The target was the putative N-acetyltransferase YvbK from Bacillota.

Target sequence: MKIRKVLENKKAYIDLLLLADEQESMIDKYLERGEMFVLDDDGVKAECVVTKEGDGIYEIKSIAVKPDCQRKGYGKN

Starting nanobody, numbered sequentially along the chain: QLQLVESGGGLVQAGGSMRLSCAASRNIVLYTVGWHRQAPGKQRELVAKIFIEFIDYADSVKGRFTISRDNTKNTVYLQMNSLKVEDTAVYYCAAWLNGPPGPYWGQGTQVTVSS

Structure prediction before any mutation:
Amino acid sequence: MKIRKVLENKKAYIDLLLLADEQESMIDKYLERGEMFVLDDDGVKAECVVTKEGDGIYEIKSIAVKPDCQRKGYGKN
Amino acid sequence: QLQLVESGGGLVQAGGSMRLSCAASRNIVLYTVGWHRQAPGKQRELVAKIFIEFIDYADSVKGRFTISRDNTKNTVYLQMNSLKVEDTAVYYCAAWLNGPPGPYWGQGTQVTVSS
């Protein structure tokens, strides 16, 4: 199990992003400027997007876990 | 249910150091974990929090306290240096995700800084 930063092509994980925000237009408001991470545990199972809001303040804009993996304790939304 | 257990509190002289530990009952990689404290007669306040590589500190502890995590042990630490009498409080570990359920709280550990 490993957390990995997504450096390019963040929309490769659009199916996970849509679990957190139903509309791609809402995702587009933060995805480019955000730092995206994925949980890789025999494949990508979860994602988060974090934005810097100034002076060391961070906000989690998106977090989602695949439905078939939620019972494994990775986290719930 | 996530359980959090704090340890490492006690009595220390001003200027001293102390490390608190927060052991989680299961994986907390996707949780924000924070240390809060409550001094007598005061409201509980956030001291430090950590999520993945993102760390935030209260102004009153910057440069003196360091939060860190060891994901292989499901444990978060608070290293407290240059302790002051005003750091005296019950220190609580908390963990949360975006939204319910949560936050999850530990039972707290007393830190007493004597002059």

Every structure and effect described here was computed, and none was measured.

The first variant was D56→S/N98→Y. In the binder's CDR2, D56 only grazed target G56, while N98 in CDR3 brushed target I60 and I63. Compared with the starting design, the pair produced about equivalent predicted binding, so the start remained the running best. S56 stayed as peripheral as the aspartate, and Y98 settled against target I63, a closer contact that brought the pair no evident gain.

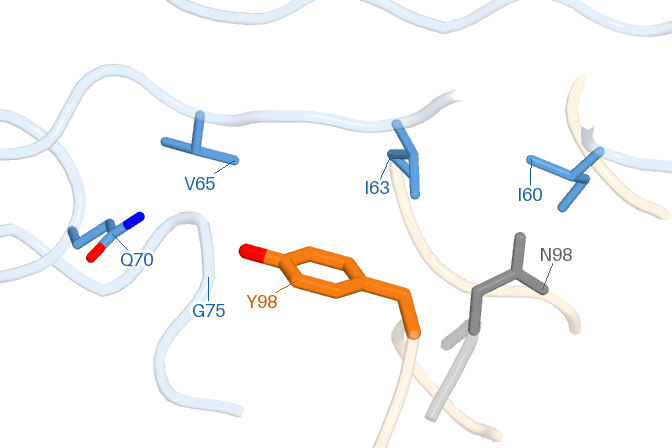
Binder N98→Y, with the old side chain in gray, the new one in orange, and target I60, I63, V65, Q70 and G75 in blue. In every panel, a dashed line is a polar contact in that particular model; the text goes by what most predictions agree on, which may be fewer bonds.

L30→I/D56→T changed a CDR1 leucine that rested on target Y74, together with the aspartate beside target G56. In predicted binding, this variant was impaired, and it was dropped. I30 touched target Y74 and G75, and T56 hydrogen-bonded to the backbone of target G56. These added contacts did not explain the decline, and neither substitution could be blamed alone.

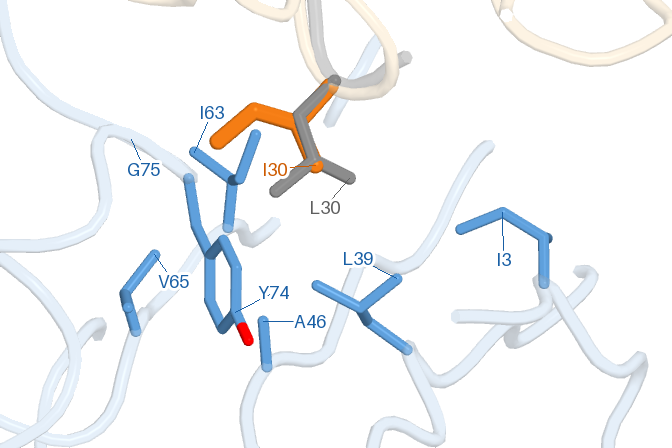
Binder L30→I among target I3, L39, A46, I63, V65, Y74 and G75.

L97→F replaced a CDR3 leucine lying against target G75 and K76. With it present, the binder's modelled hold on the target tightened, and this became the running best. F97 kept both contacts and reached target I63 and V65, probably because its larger ring could span the gap to those nonpolar side chains. Elsewhere, binder R26, V29 and N98 gained contacts with target G73, M1 and I63, respectively.

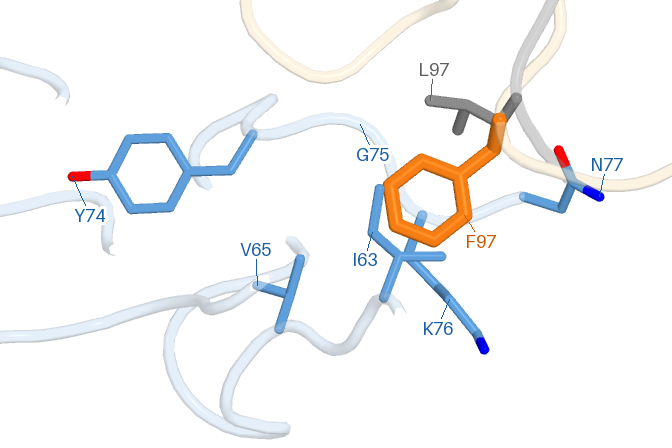
Binder L97→F beside target I63, V65, Y74, G75, K76 and N77.

I52→T put a smaller, polar residue in CDR2, where isoleucine had touched target I3 and F37. Against the running best, it produced far looser predicted binding and was discarded. The variant could not be placed reliably on the target. Threonine kept the branched shape, but it likely covered less of this hydrophobic patch and brought a hydroxyl to a surface with little use for one.

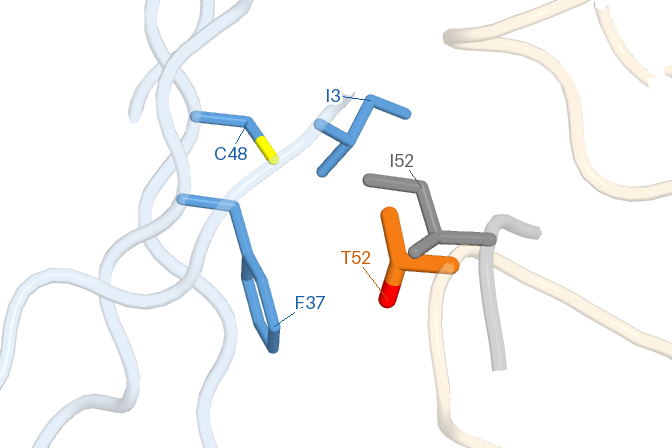
Binder I52→T near target I3, F37 and C48.

F97→M exchanged the binder ring that spanned target I63, V65, G75 and K76 for a flexible chain. Computed binding was impaired, so F97 stayed. Of those partners, M97 retained only I63. Binder N98 gained a hydrogen bond to the backbone of target I60 but lost target I63, while binder V29 and F51 lost target M1 and Y58, respectively. Since leucine and methionine both fell short of phenylalanine, the site appeared to reward a broad ring beyond simple hydrophobicity.

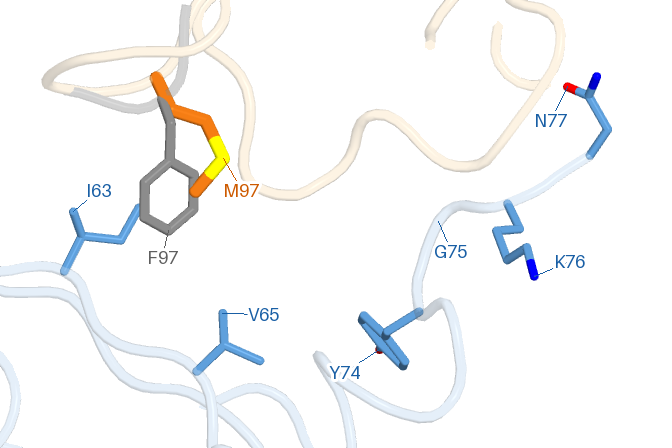
Binder F97→M with target I63, V65, Y74, G75, K76 and N77.

P100→Q altered a CDR3 proline that had no lasting contact with the target. With glutamine there, the binder's hold was predicted to tighten, and the substitution joined F97 in the running best. Q100 lay against target K76, although binder R26 and N98 eased away from target G73 and I63, respectively. The longer side chain may have helped by reaching the lysine, and removing proline may also have let the loop adjust.

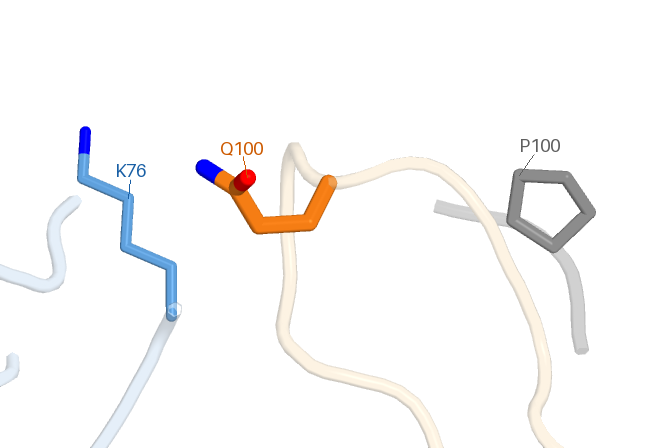
Binder P100→Q near target K76, with the old binder laid onto the new pose.

V29→I/D56→S changed a CDR1 valine that contacted target M1 and I3, along with the aspartate skirting target G56. Relative to the running best, the pair produced tighter predicted binding, and both substitutions were carried forward. I29 kept target I3 and traded M1 for L39, while S56 only skimmed target G56 and Y58. A fuller hydrophobic fit by isoleucine was a plausible cause, but neither substitution was tested alone.

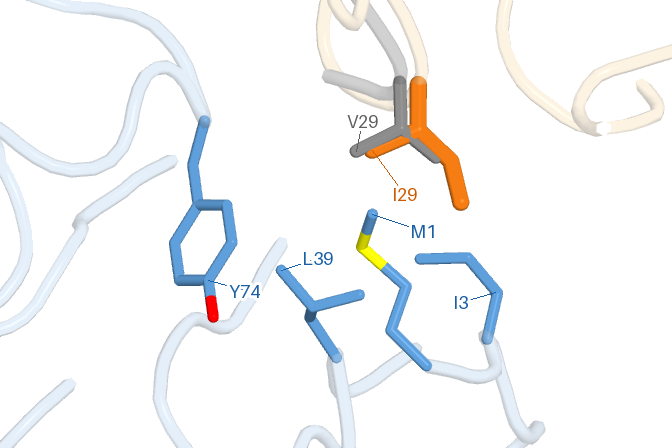
Binder V29→I among target M1, I3, L39 and Y74.

E53→W replaced a CDR2 glutamate that leaned on target F37 and sat near the like charge of target E35. Predicted binding was severely impaired, and E53 was retained. No dependable arrangement of the complex emerged. Any benefit from removing the charge repulsion was apparently outweighed, perhaps because the bulky indole could not fit beside target F37.

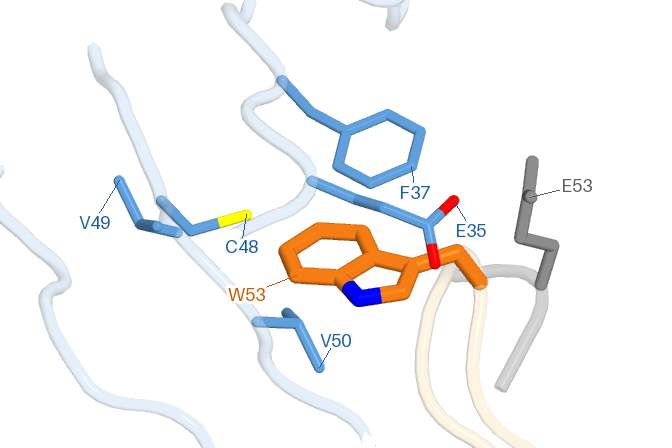
Binder E53→W laid onto the earlier design's pose, with target E35, F37, C48, V49 and V50.

N98→H changed the CDR3 asparagine, which by then rested against target I60. With histidine present, the binder's modelled grip held about steady, and the running best kept N98. H98 hydrogen-bonded to the backbone of target I60 and touched both I60 and I63. As with the earlier tyrosine, more contact here brought no clear advantage, possibly because burying a polar group offset the gain.

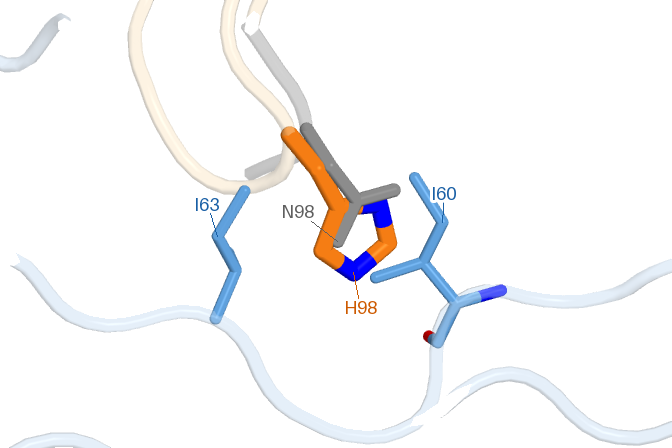
Binder N98→H beside target I60 and I63.

F54→Y added a hydroxyl to the CDR2 ring that sat against target E35, F37, V50 and Y58. Compared with the running best, it produced roughly equivalent predicted binding and was not adopted. Y54 hydrogen-bonded to target E35 and preserved the other contacts. The shared ring probably did most of the work, with the new bond largely replacing bonds to water.

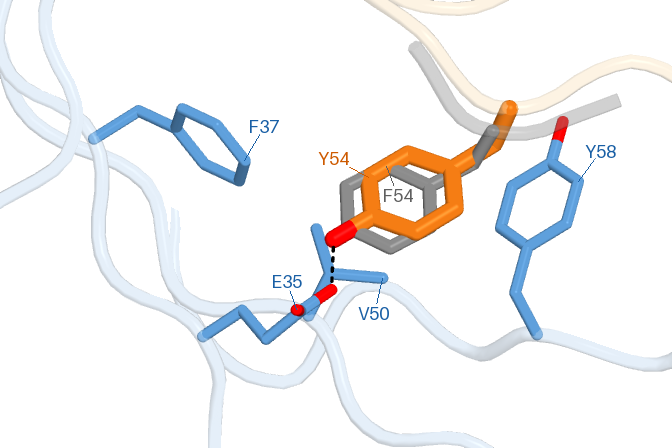
Binder F54→Y with target E35, F37, V50 and Y58.

R26→K/F54→L changed a CDR1 arginine in glancing contact with target G73 and N77, plus the same ring on target E35, F37, V50 and Y58. In computed binding, the variant was greatly impaired, and it was set aside. K26 brushed only target N77, and L54 kept target V50 and Y58 but lost E35 and F37. Loss of the ring seemed the likelier cause, though this pair could not separate the two effects.

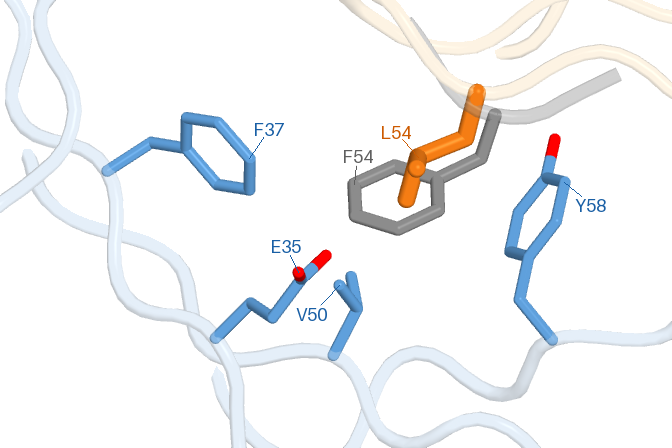
Binder F54→L near target E35, F37, V50 and Y58.

S56→K introduced a positive charge where the binder's serine lightly touched target G56 and Y58. With lysine in place, the predicted hold stayed much the same, and S56 remained. K56 merely grazed target D55, G56, I57 and Y58, while binder F54 picked up target K52. Binder position 56 seemed to lie at the rim of the interface, where a long charged side chain could stay mostly in water.

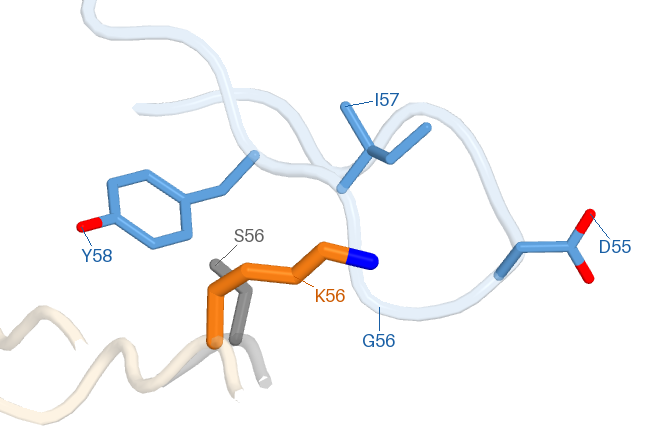
Binder S56→K alongside target D55, G56, I57 and Y58.

Y31→P replaced a CDR1 tyrosine that lay over target G75. It produced much looser modelled binding than the running best and was rejected. P31 made no persistent contact with the target. Binder I52 also lost target I3, and binder F97 lost target I63 and K76, although binder L30 and N98 gained target L39 and I63, respectively. Changes across all three loops suggested that proline had altered the backbone or the binder's seating, besides removing a ring.

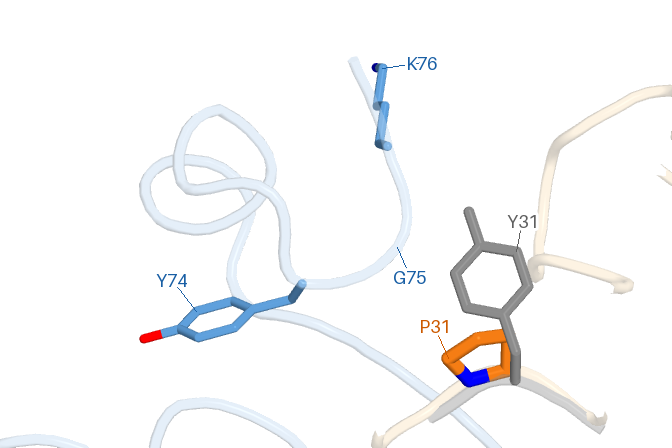
Binder Y31→P near target Y74, G75 and K76.

F51→G removed the CDR2 side chain that nestled among target C48, V50, I60 and I63. Predicted binding was sharply impaired, so F51 was kept. The variant's position on the target was too uncertain to assign contacts. Glycine presumably left this hydrophobic surface uncovered and may have made the binder's backbone more flexible.

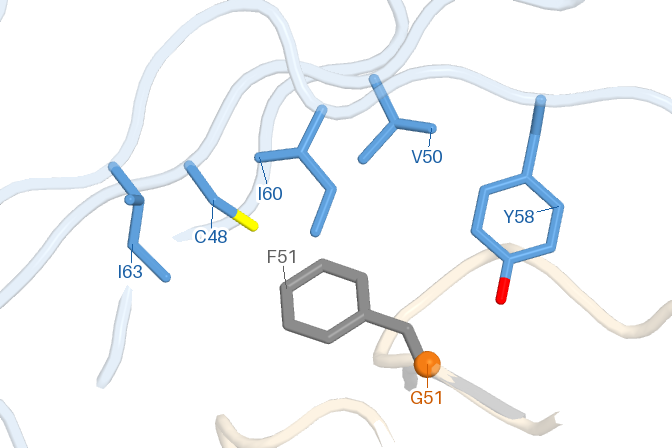
Binder F51→G laid onto the earlier design's pose, with target C48, V50, Y58, I60 and I63.

Y31→I/F54→D exchanged two binder aromatics, the tyrosine on target G75 and the phenylalanine on target E35, F37, V50 and Y58. With both substitutions present, the expected hold loosened greatly, and neither was kept. No trustworthy model of the complex resulted. Aspartate would have put a negative charge near target E35 and against nonpolar side chains, a likely penalty, but its share could not be separated from that of I31.

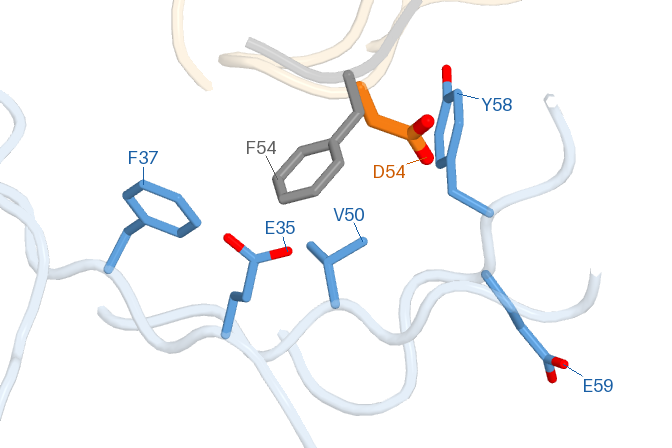
Binder F54→D laid onto the earlier design's pose, with target E35, F37, V50, Y58 and E59.

F54→I placed a branched aliphatic side chain where the binder's ring met target E35, F37, V50 and Y58. Set against the running best, it produced far looser predicted binding, and F54 stayed. Like leucine, I54 reached only target V50 and Y58. Binder E53 no longer sat close to target E35, but that separation of like charges did not compensate. This lone substitution suggested that the position needed an aromatic ring able to extend to target F37 and E35.

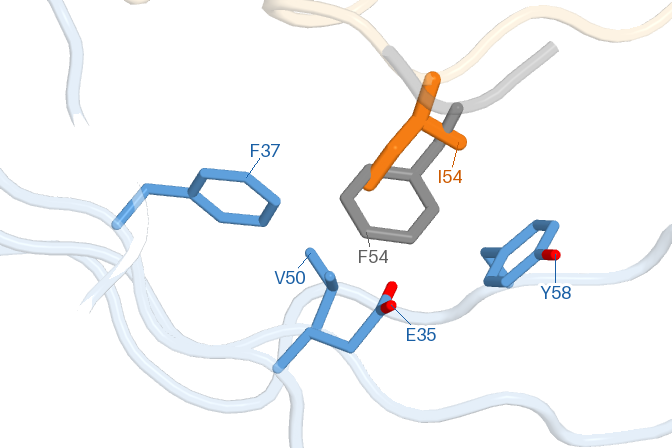
Binder F54→I beside target E35, F37, V50 and Y58.

P103→A changed a CDR3 proline that made no consistent contact with the target. In predicted binding, the variant was essentially unchanged, and the running best kept P103. A103 did not engage the target either, and the loop apparently did not depend on proline's rigidity at this point.

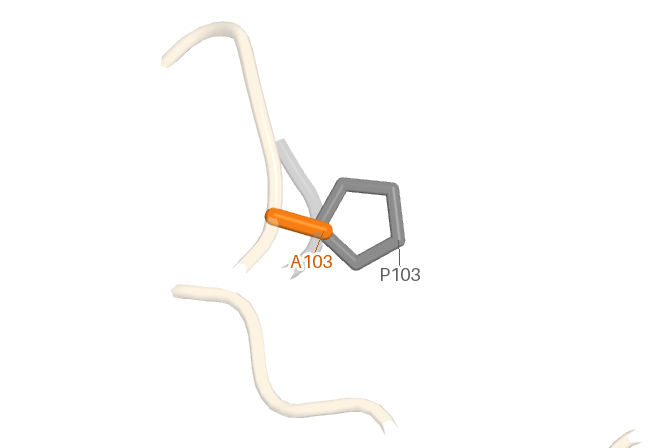
Binder P103→A, with no target residue close enough to be drawn.

I55→P/Q100→V changed a CDR2 isoleucine that skimmed target G56 and Y58, and the CDR3 glutamine resting on target K76. With this pair present, the binder's computed hold loosened, and the variant was not taken forward. P55 and V100 touched the same target residues as their predecessors, so the contacts did not account for the loss. Proline may have strained the backbone next to binder F54, or valine may have suited the lysine less well.

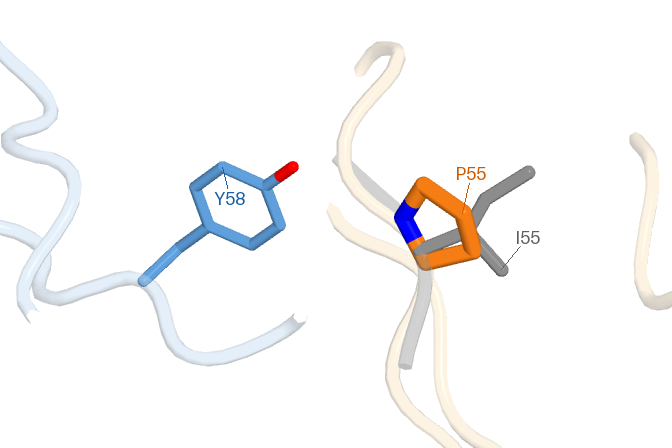
Binder I55→P near target Y58.

The best design overall was V29→I/D56→S/L97→F/P100→Q. It was predicted to bind far better than the start, and its interface was modelled with confidence.

Final sequence: QLQLVESGGGLVQAGGSMRLSCAASRNIILYTVGWHRQAPGKQRELVAKIFIEFISYADSVKGRFTISRDNTKNTVYLQMNSLKVEDTAVYYCAAWFNGQPGPYWGQGTQVTVSS

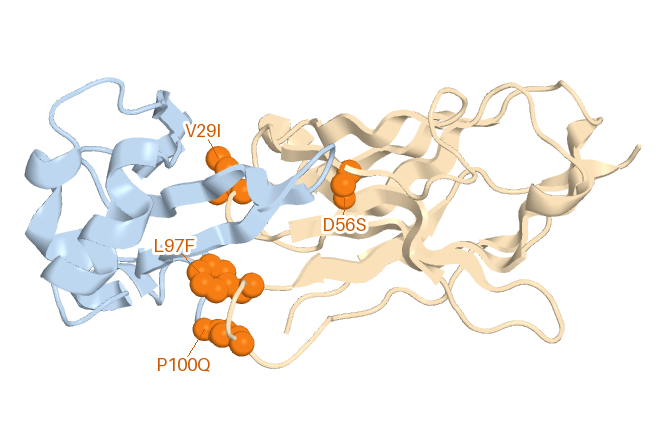
The whole final complex, with the target in pale blue, the binder in pale orange and the side chains that differ from the start as orange spheres.

Taken together, the predictions favored a binder that covered the hydrophobic side chains of the target's strands with well-fitted nonpolar residues. CDR2 carried much of this, with F51 on target C48, V50, I60 and I63, and I52 on target I3 and F37. Binder position 54 did best with phenylalanine or tyrosine across target F37, V50 and Y58. Binder E53 was far preferable to tryptophan despite the nearby target E35.

In CDR3, the predictions preferred phenylalanine at 97, bridging target I63 and the loop at G75 and K76, and glutamine over proline at 100, against target K76. In CDR1, they favored keeping Y31 over target G75, while I29, on target I3 and L39, was supported as part of a pair with S56. Binder positions 56, 98 and 103 tolerated the single substitutions tried there without clear benefit.

The predictions argued against shrinking binder F51 or I52, placing a non-aromatic residue at 54 or 97, putting tryptophan at 53, or introducing proline at 31. Added hydrogen bonds never came with a predicted improvement, so the models favored preserving aromatic and hydrophobic coverage of the target first.